Our target was a glutaredoxin from Cystobacterineae, one of a family of small proteins that carry out thiol-disulfide exchange. The site lay around its Cys-Gly-Tyr-Cys motif, where a loop runs into a helix, and extended to a neighboring loop and a second helix.

Here is the target sequence: MKPVKIYTTTYCGYCVRAKDLLTRKGVKYEELDVTGNDDMREKLVEMSGGQRTVPQIWIGDTHVGGYSDLARLETEGRLDPLLA

And here is the 65-residue minibinder we started from: GEEEEYEKDVEKAIKKVKKRIGISKKKKRKIRKELRSQAKDYIEEGQPLLEPEQIEYNVEQLAKQ

The two are predicted to dock like this:
């Protein structure tokens, strides 16, 4: 399976939902908590092409986006192919 | 609209969390500022604003910092 990375903060309701979705699907992920780390947050904005929200999710080299993007992929049956 | 409802939900969440664990006046102002900034980012990116239980979760986490 492709590696999964999720960038989060401790005060992020959608981060909780994203992690719950990944866990329900049996997906192992690396969580990168950026709470209070302005340098990491600026780097995340650069890596995401200007997105300032959390969560931000990568599957392999593919930037999925946030929770709504992850949830849409799952609903459309397109998440499993990305993970493979 | 959605932004006005969000602001009302933030105040409700602050009240609920204050009753459980307490929140200083200074911390409440910090929480409001942070959640408003977060909401601006969600709106700019076309993401839905948080639902009440998510807001309460965020308030509680910020209050515990």
């Amino acid at each position: 399976m492709k590696p999964v990375k999720i960038y989060t903060t401790t005060y992020c309701g959608y981060c909780v939902r994203a992690k719950d979705l990944l866990t329900r699907k049996g997906v192992k992920y690396e969580e990168l908590d950026v709470t209070g780390n302005d340098d990491m947050r600026e780097k995340l904005v650069e890596m995401s092409g200007g997105q300032r929200t959390v969560p931000q999710i990568w599957i392999g080299d593919t930037h999925v986006g946030g929770y709504s993007d992850l949830a849409r992929l799952e609903t459309e049956g397109r998440l499993d192919p990305l993970l493979a | 609209g959605e932004e006005e409802e969000y602001e009302k939900d933030v105040e409700k969440a602050i009240k609920k969390v204050k009753k459980r664990i307490g929140i200083s006046k200074k911390k409440k102002r910090k929480i409001r500022k942070e959640l408003r900034s977060q909401a601006k980012d969600y709106i700019e990116e076309g993401q839905p604003l948080l639902e009440p239980e998510q807001i309460e979760y965020n308030v509680e986490q910020l209050a515990k910092q």

Every structure and outcome here reflects how a predictive model saw the interface, and nothing was measured at the bench. I will always flag target residues as such, so any other residue belongs to the binder.

At the start, the binder's second helix reached from target Y11 to target Q51 through V54. Its third helix lay along target T10 through R17, and the connecting loop passed target Y14 and S68. Each variant was built on the running best and compared with it.

We began with E45D/Y57F, which was predicted to stabilize the complex. In the second helix, the shorter aspartate kept the glutamate's hydrogen bonds to the backbone of target R52 and T53 and to that threonine's side chain. In the third helix, phenylalanine lay against target C12 and V16 as tyrosine had, so that packing needed no hydroxyl. Q47 and P48 picked up contacts with target S68, while Q65 lost its hydrogen bond to target T10. We cannot divide the credit, and both mutations went into the running best.

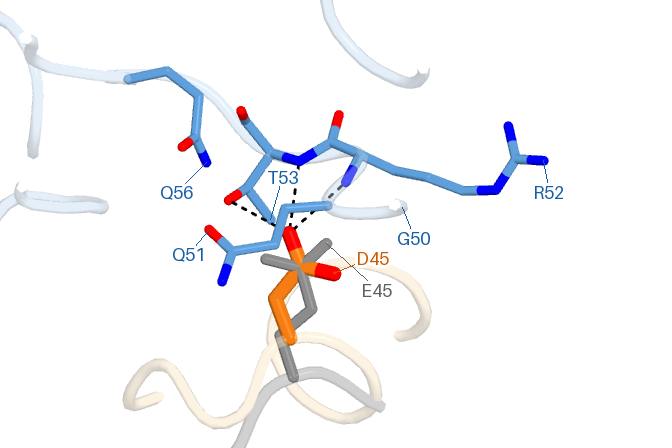
E45D is shown beside target Q51, R52 and T53, with the old side chain in gray, the new one in orange and target residues in blue. Only one of the repeated predictions is pictured each time, with dashes for its possible hydrogen bonds; some don't hold up in repeat predictions, and the text doesn't count them.

E34Q, in the second helix, was strongly disfavored by the calculation. The glutamate had rested against target Y11 and hydrogen bonded to it, whereas glutamine found no lasting contact. The two are nearly the same size, so the likely difference is that a charged carboxylate accepts a hydrogen bond from tyrosine better than a neutral amide does.

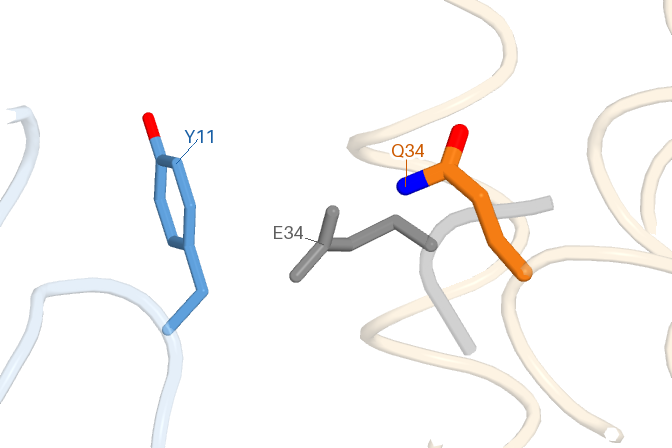
E34Q is shown next to target Y11.

The pair L49I/N58Y was expected to reduce affinity sharply. Loop position 49 bonded to target Y14 through its backbone, and isoleucine preserved that. In the third helix, N58 had hydrogen bonded to the backbone of target Y11, C12 and G13, but tyrosine merely leaned on target Y11, and E34 and Q38 lost their hold on that residue too. The contacts cast suspicion on the bulky ring at 58, though the mutations were not separated.

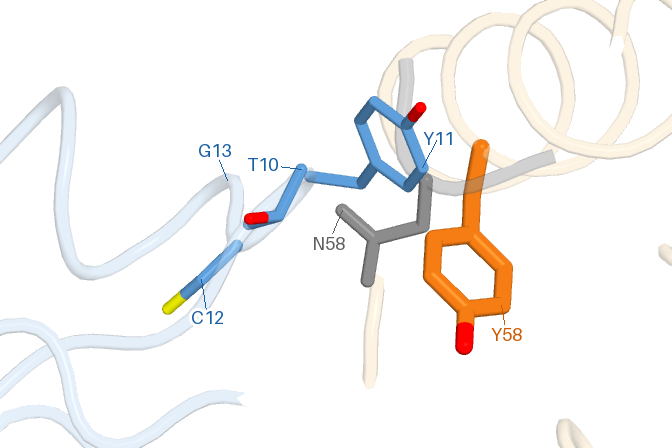
N58Y appears with target T10, Y11, C12 and G13.

Next came E53W, in the third helix, which was expected to enhance affinity. Although E53 had formed a salt bridge with target R17 in the starting design, it had no steady partner in the running best. Tryptophan settled against that arginine, plausibly because a broad, electron-rich ring suits a flat, positively charged group. W53 was carried forward.

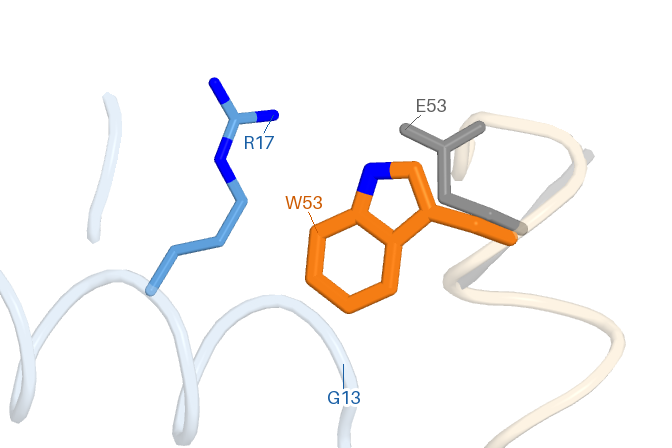
E53W is drawn with target G13 and R17.

Back in the second helix, Y42F was predicted to destabilize the complex. The ring still sat against target Y14 and T53, but without the hydroxyl there was no hydrogen bond to the backbone of target V54. One reading is that a side chain approaching this stretch of backbone does better with a polar tip.

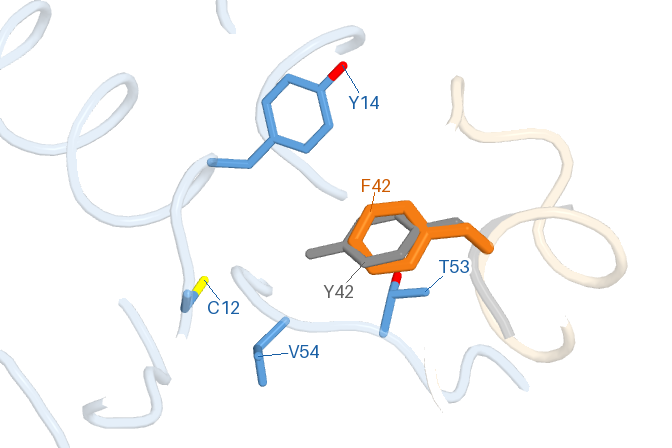
Y42F is seen among target C12, Y14, T53 and V54.

The calculation heavily disfavored Y42K/Q47N. Before, Y42 had touched target Y14, T53 and V54, and Q47 in the loop had hydrogen bonded to target S68 and D69. Afterward the binder could not be placed reliably, so we have no new contacts to read. The added charge, the shortened amide or both could have been responsible.

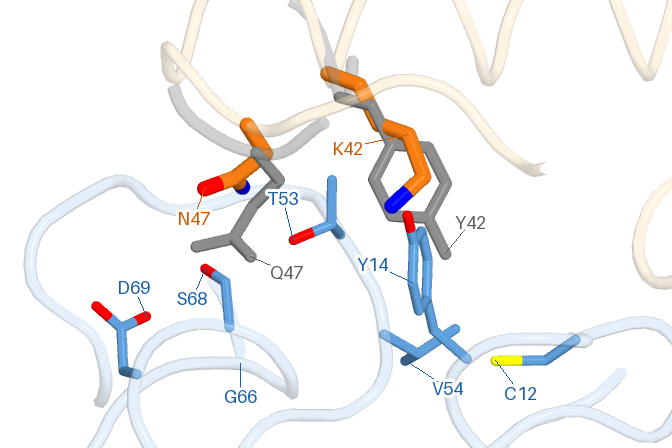
Y42K/Q47N is laid onto the earlier design's pose, near target Y14, T53, V54, S68 and D69.

Y42A was expected to reduce affinity. Alanine only grazed target T53, giving up the tyrosine's contacts with target Y14 and V54. Along the same helix, E34 lost its hydrogen bond to target Y11, and D41 its salt bridge to target R52. A methyl group presumably offered neither the reach nor the polarity for this spot.

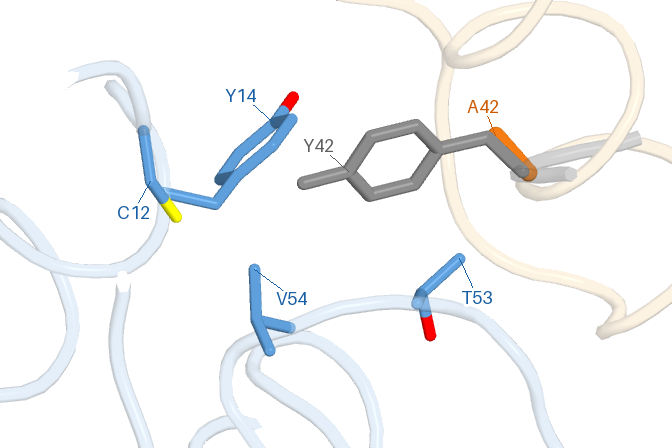
Y42A is shown with target Y14, T53 and V54.

With F57W, the complex was predicted to be greatly destabilized. Yet tryptophan lay against target C12 and V16 just as phenylalanine had, and Q65 even regained its hydrogen bond to target T10. The contacts do not explain this result. The larger ring may have fitted the patch awkwardly, but that is a guess.

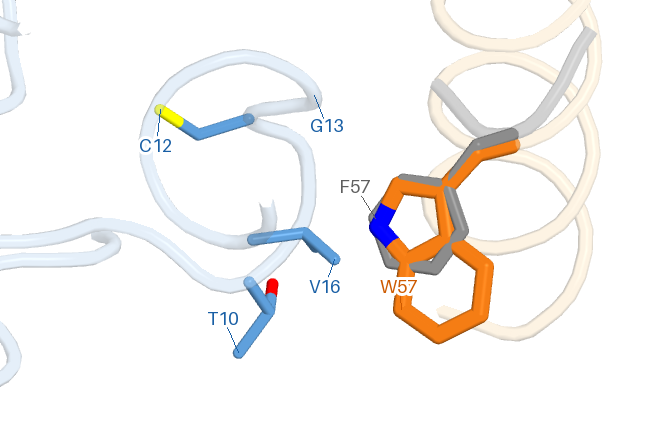
F57W appears beside target T10, C12, G13 and V16.

Q54W, in the third helix, was expected to cause a large drop in affinity. Glutamine had nestled against target G13 and Y14 while hydrogen bonding to target R17. Tryptophan touched target G13 and V16 instead, and both E34 and Q38 let go of target Y11. Losses that far away suggest that the big ring shifted how the binder sat.

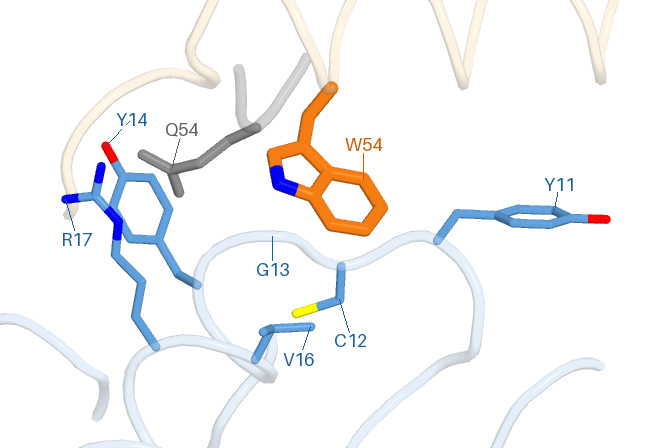
Q54W is drawn with target Y11, G13, Y14, V16 and R17.

At the same position, Q54S was disfavored by the calculation, though less severely. Serine reached only target G13. P48, W53 and F57 made new contacts nearby, but the hydrogen bonds from E34 and Q38 to target Y11 again disappeared. Since a larger and a smaller residue both fell short, glutamine seems to have had the length and polarity to span target Y14 and R17.

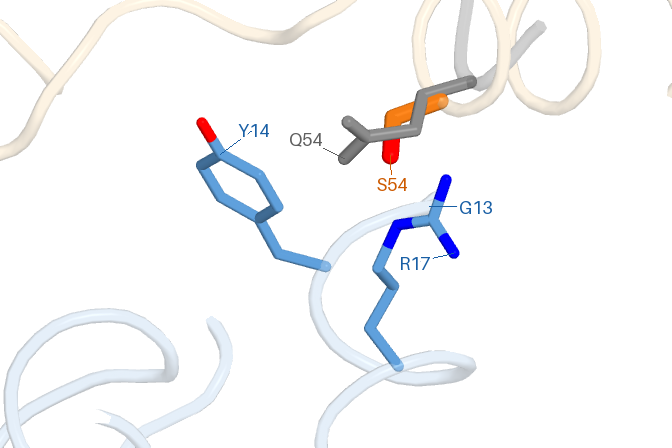
Q54S is seen alongside target G13, Y14 and R17.

Then came P48I/N58M, which was predicted to destabilize the complex severely. The loop proline had rested on target Y14 and S68, and N58 had engaged the backbone of target Y11 through G13. No dependable arrangement emerged for the variant. Methionine cannot reproduce an amide's hydrogen bonds, and replacing proline can loosen a loop, so either mutation might have done harm.

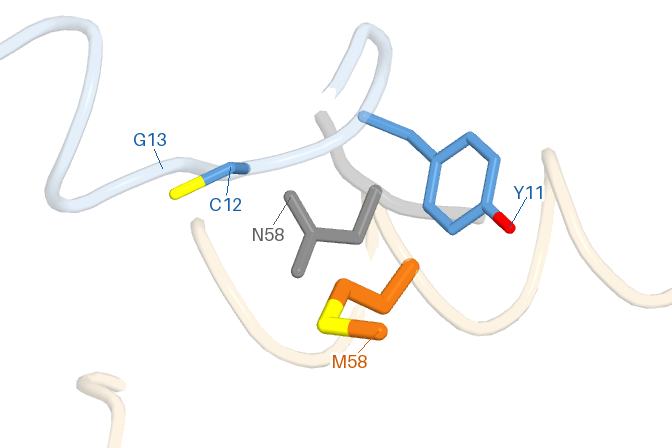
N58M is shown with target Y11, C12 and G13.

Toward the end of the third helix, Q61S was expected to lower affinity. Glutamine had lain across target T10 and Y11. Serine still touched target Y11 and added a hydrogen bond to the backbone of target T10, and Q65 also bonded to that threonine. Perhaps the lost packing mattered more, since hydrogen bonds at the edge of an interface must compete with water.

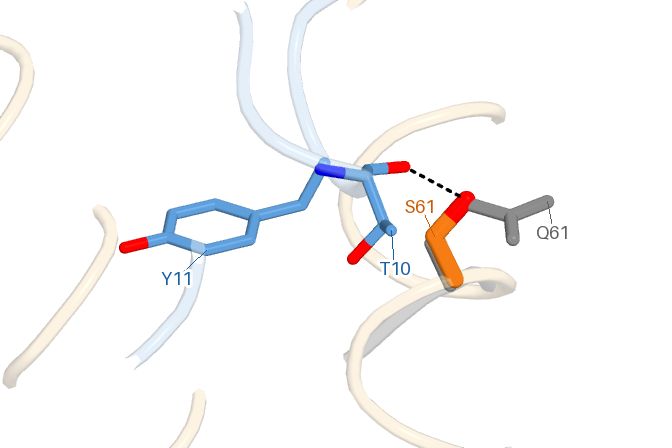
Q61S appears next to target T10 and Y11.

D45H/N58Q was strongly disfavored by the calculation. Both original residues had hydrogen bonded to the target's backbone, D45 at target R52 and T53, and N58 at target Y11 through G13. With both replaced, the binder's position became uncertain. Such bonds depend on precise distances, so even glutamine's extra methylene could matter, but we cannot separate its effect from that of losing the carboxylate.

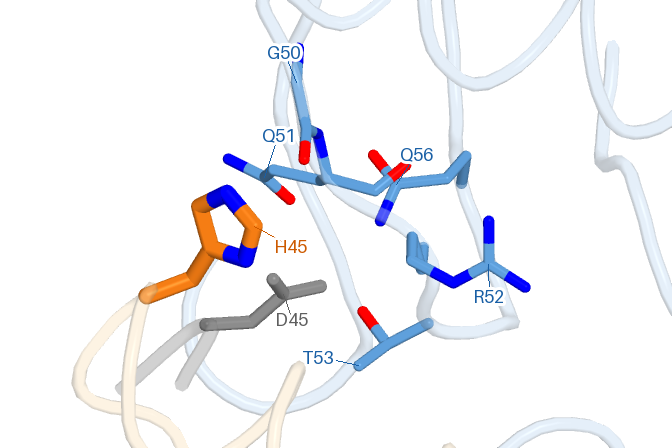
D45H is drawn among target G50, Q51, R52, T53 and Q56.

At those same positions, D45W/N58V was expected to reduce affinity drastically. Again there was no trustworthy placement from which to read contacts. Valine has no polar side-chain atoms, and tryptophan is a bulky substitute for a small acid, so probably neither suited the target backbone that D45 and N58 had held. Their individual costs remained unknown.

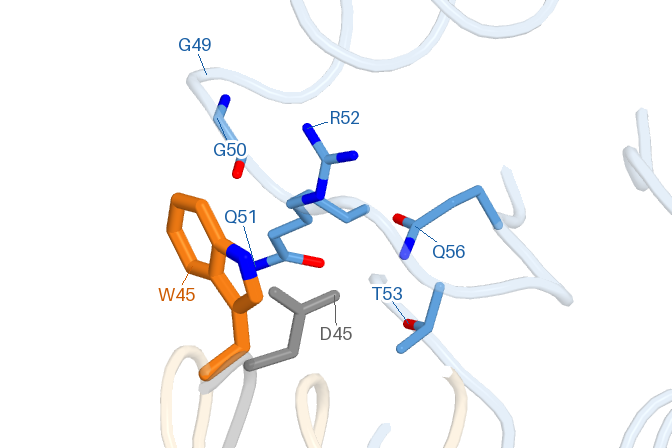
D45W is laid onto the earlier design's pose, beside target Q51, R52 and T53.

L62F, late in the third helix, was predicted to be highly destabilizing to the complex. Leucine had sat against target Y11, and with phenylalanine the model could no longer settle on how the proteins met. Both residues are hydrophobic, which suggests a problem of shape, with a rigid ring perhaps hard to fit among the side chains around that tyrosine.

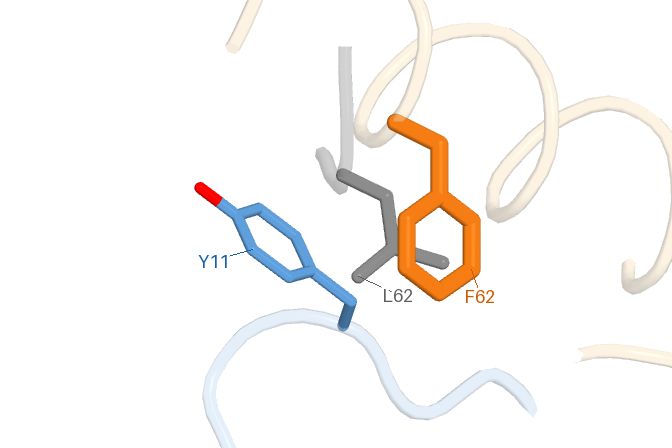
L62F is seen with target Y11.

For Q54Y/N58Y, a steep reduction in affinity was expected. The two amides, a helical turn apart, had together covered target Y11 through Y14 and reached target R17. The tyrosines yielded no convincing pose. Crowding is a reasonable inference, in line with the earlier variants that carried a large ring at either position.

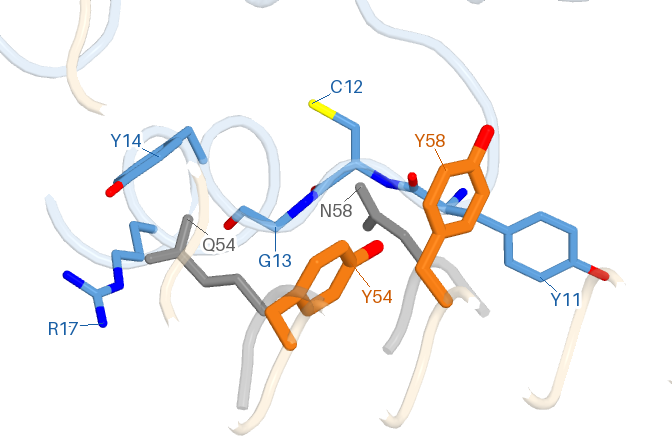
Q54Y/N58Y is shown with target Y11, C12, G13, Y14 and R17.

The calculation disfavored Y42M. Methionine kept the packing against target Y14 and T53 but lacked the hydrogen bond to the backbone of target V54. This echoed phenylalanine, and suggested that nonpolar contact alone did not replace what tyrosine offered.

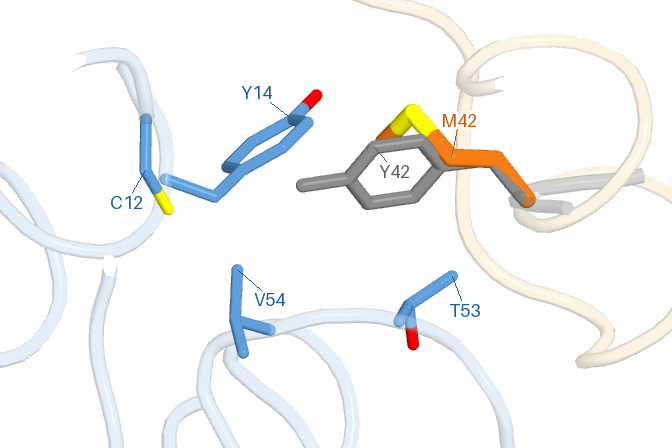
Y42M appears among target C12, Y14, T53 and V54.

In the connecting loop, L50E was predicted to stabilize the complex. Leucine had simply leaned on target Y14. Glutamate kept that contact and added a hydrogen bond to the backbone of target G13. That glycine sits at the start of a helix, where free backbone NH groups often welcome a negative charge, which may explain the gain. Elsewhere, Q38 came to rest against target Y11, while P48 stopped packing against target Y14. E50 joined the running best.

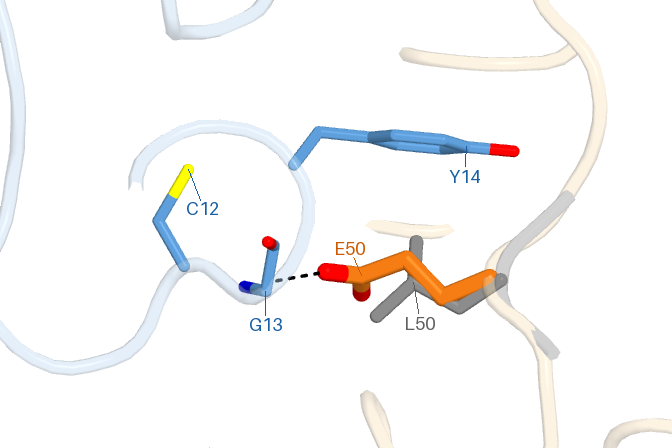
L50E is drawn beside target C12, G13 and Y14.

On that background, Y42Q was expected to leave affinity about unchanged. Glutamine touched target T53 but gave up target Y14 and V54. P48 regained its packing against target Y14, while Q38 lost its packing against target Y11 and N58 its hydrogen bond to that residue's backbone. These contacts do not readily explain a tie. A neutral polar side chain may be enough here, or E50 may have made the position more forgiving. The running best kept its tyrosine.

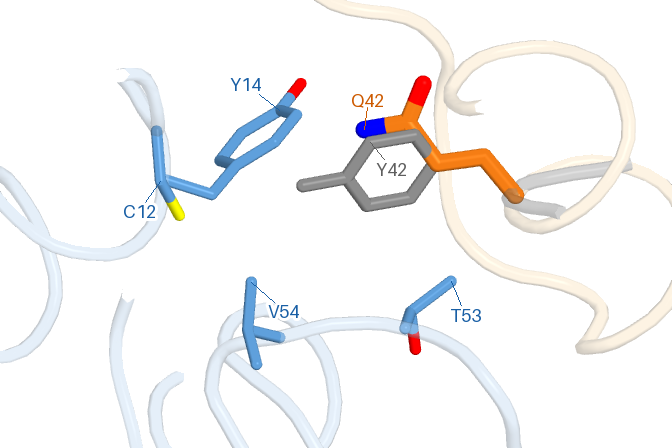
Y42Q is shown near target C12, Y14, T53 and V54.

The overall best design therefore carried E45D/L50E/E53W/Y57F. The calculation favored it over the starting design by a wide margin, and its interface was predicted with confidence.

Here is its sequence: GEEEEYEKDVEKAIKKVKKRIGISKKKKRKIRKELRSQAKDYIEDGQPLEEPWQIEFNVEQLAKQ

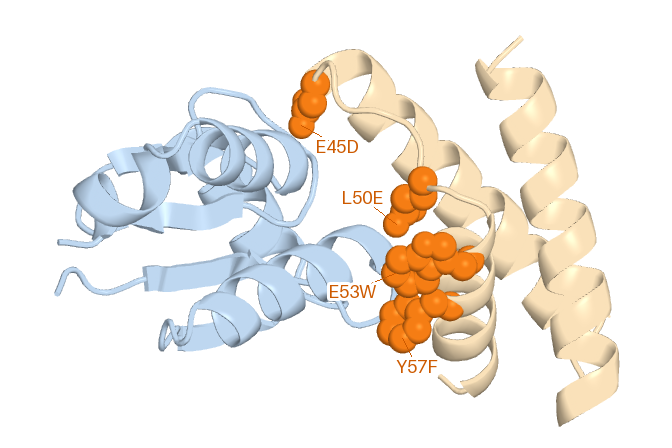
The whole final complex is shown with the target in pale blue, the binder in pale orange and the side chains of E45D/L50E/E53W/Y57F as orange spheres.

So what did this target want from a binder? The predictions favored polar side chains that met its exposed backbone: glutamate at 50 for target G13, aspartate at 45 for target R52 and T53, and asparagine at 58 for target Y11 through G13, with the caution that 45 and 58 were never changed alone. Around target Y11, they favored a carboxylate at 34, glutamine at 61 and leucine at 62. Along the target's helix, they preferred tryptophan at 53 against target R17, glutamine at 54, and phenylalanine at 57 over target C12 and V16. Position 42 did best with a neutral, polar-tipped residue, either tyrosine or, at least alongside E50, glutamine.

The predictions argued against neutralizing 34, trimming 54 or 61 to serine, or making 42 purely nonpolar, and every variant that replaced N58 fared far worse. They also discouraged extra aromatic bulk at 54, 57 and 62, where side chains already met the target closely, and rewarded it at 53, where the old side chain had no steady partner.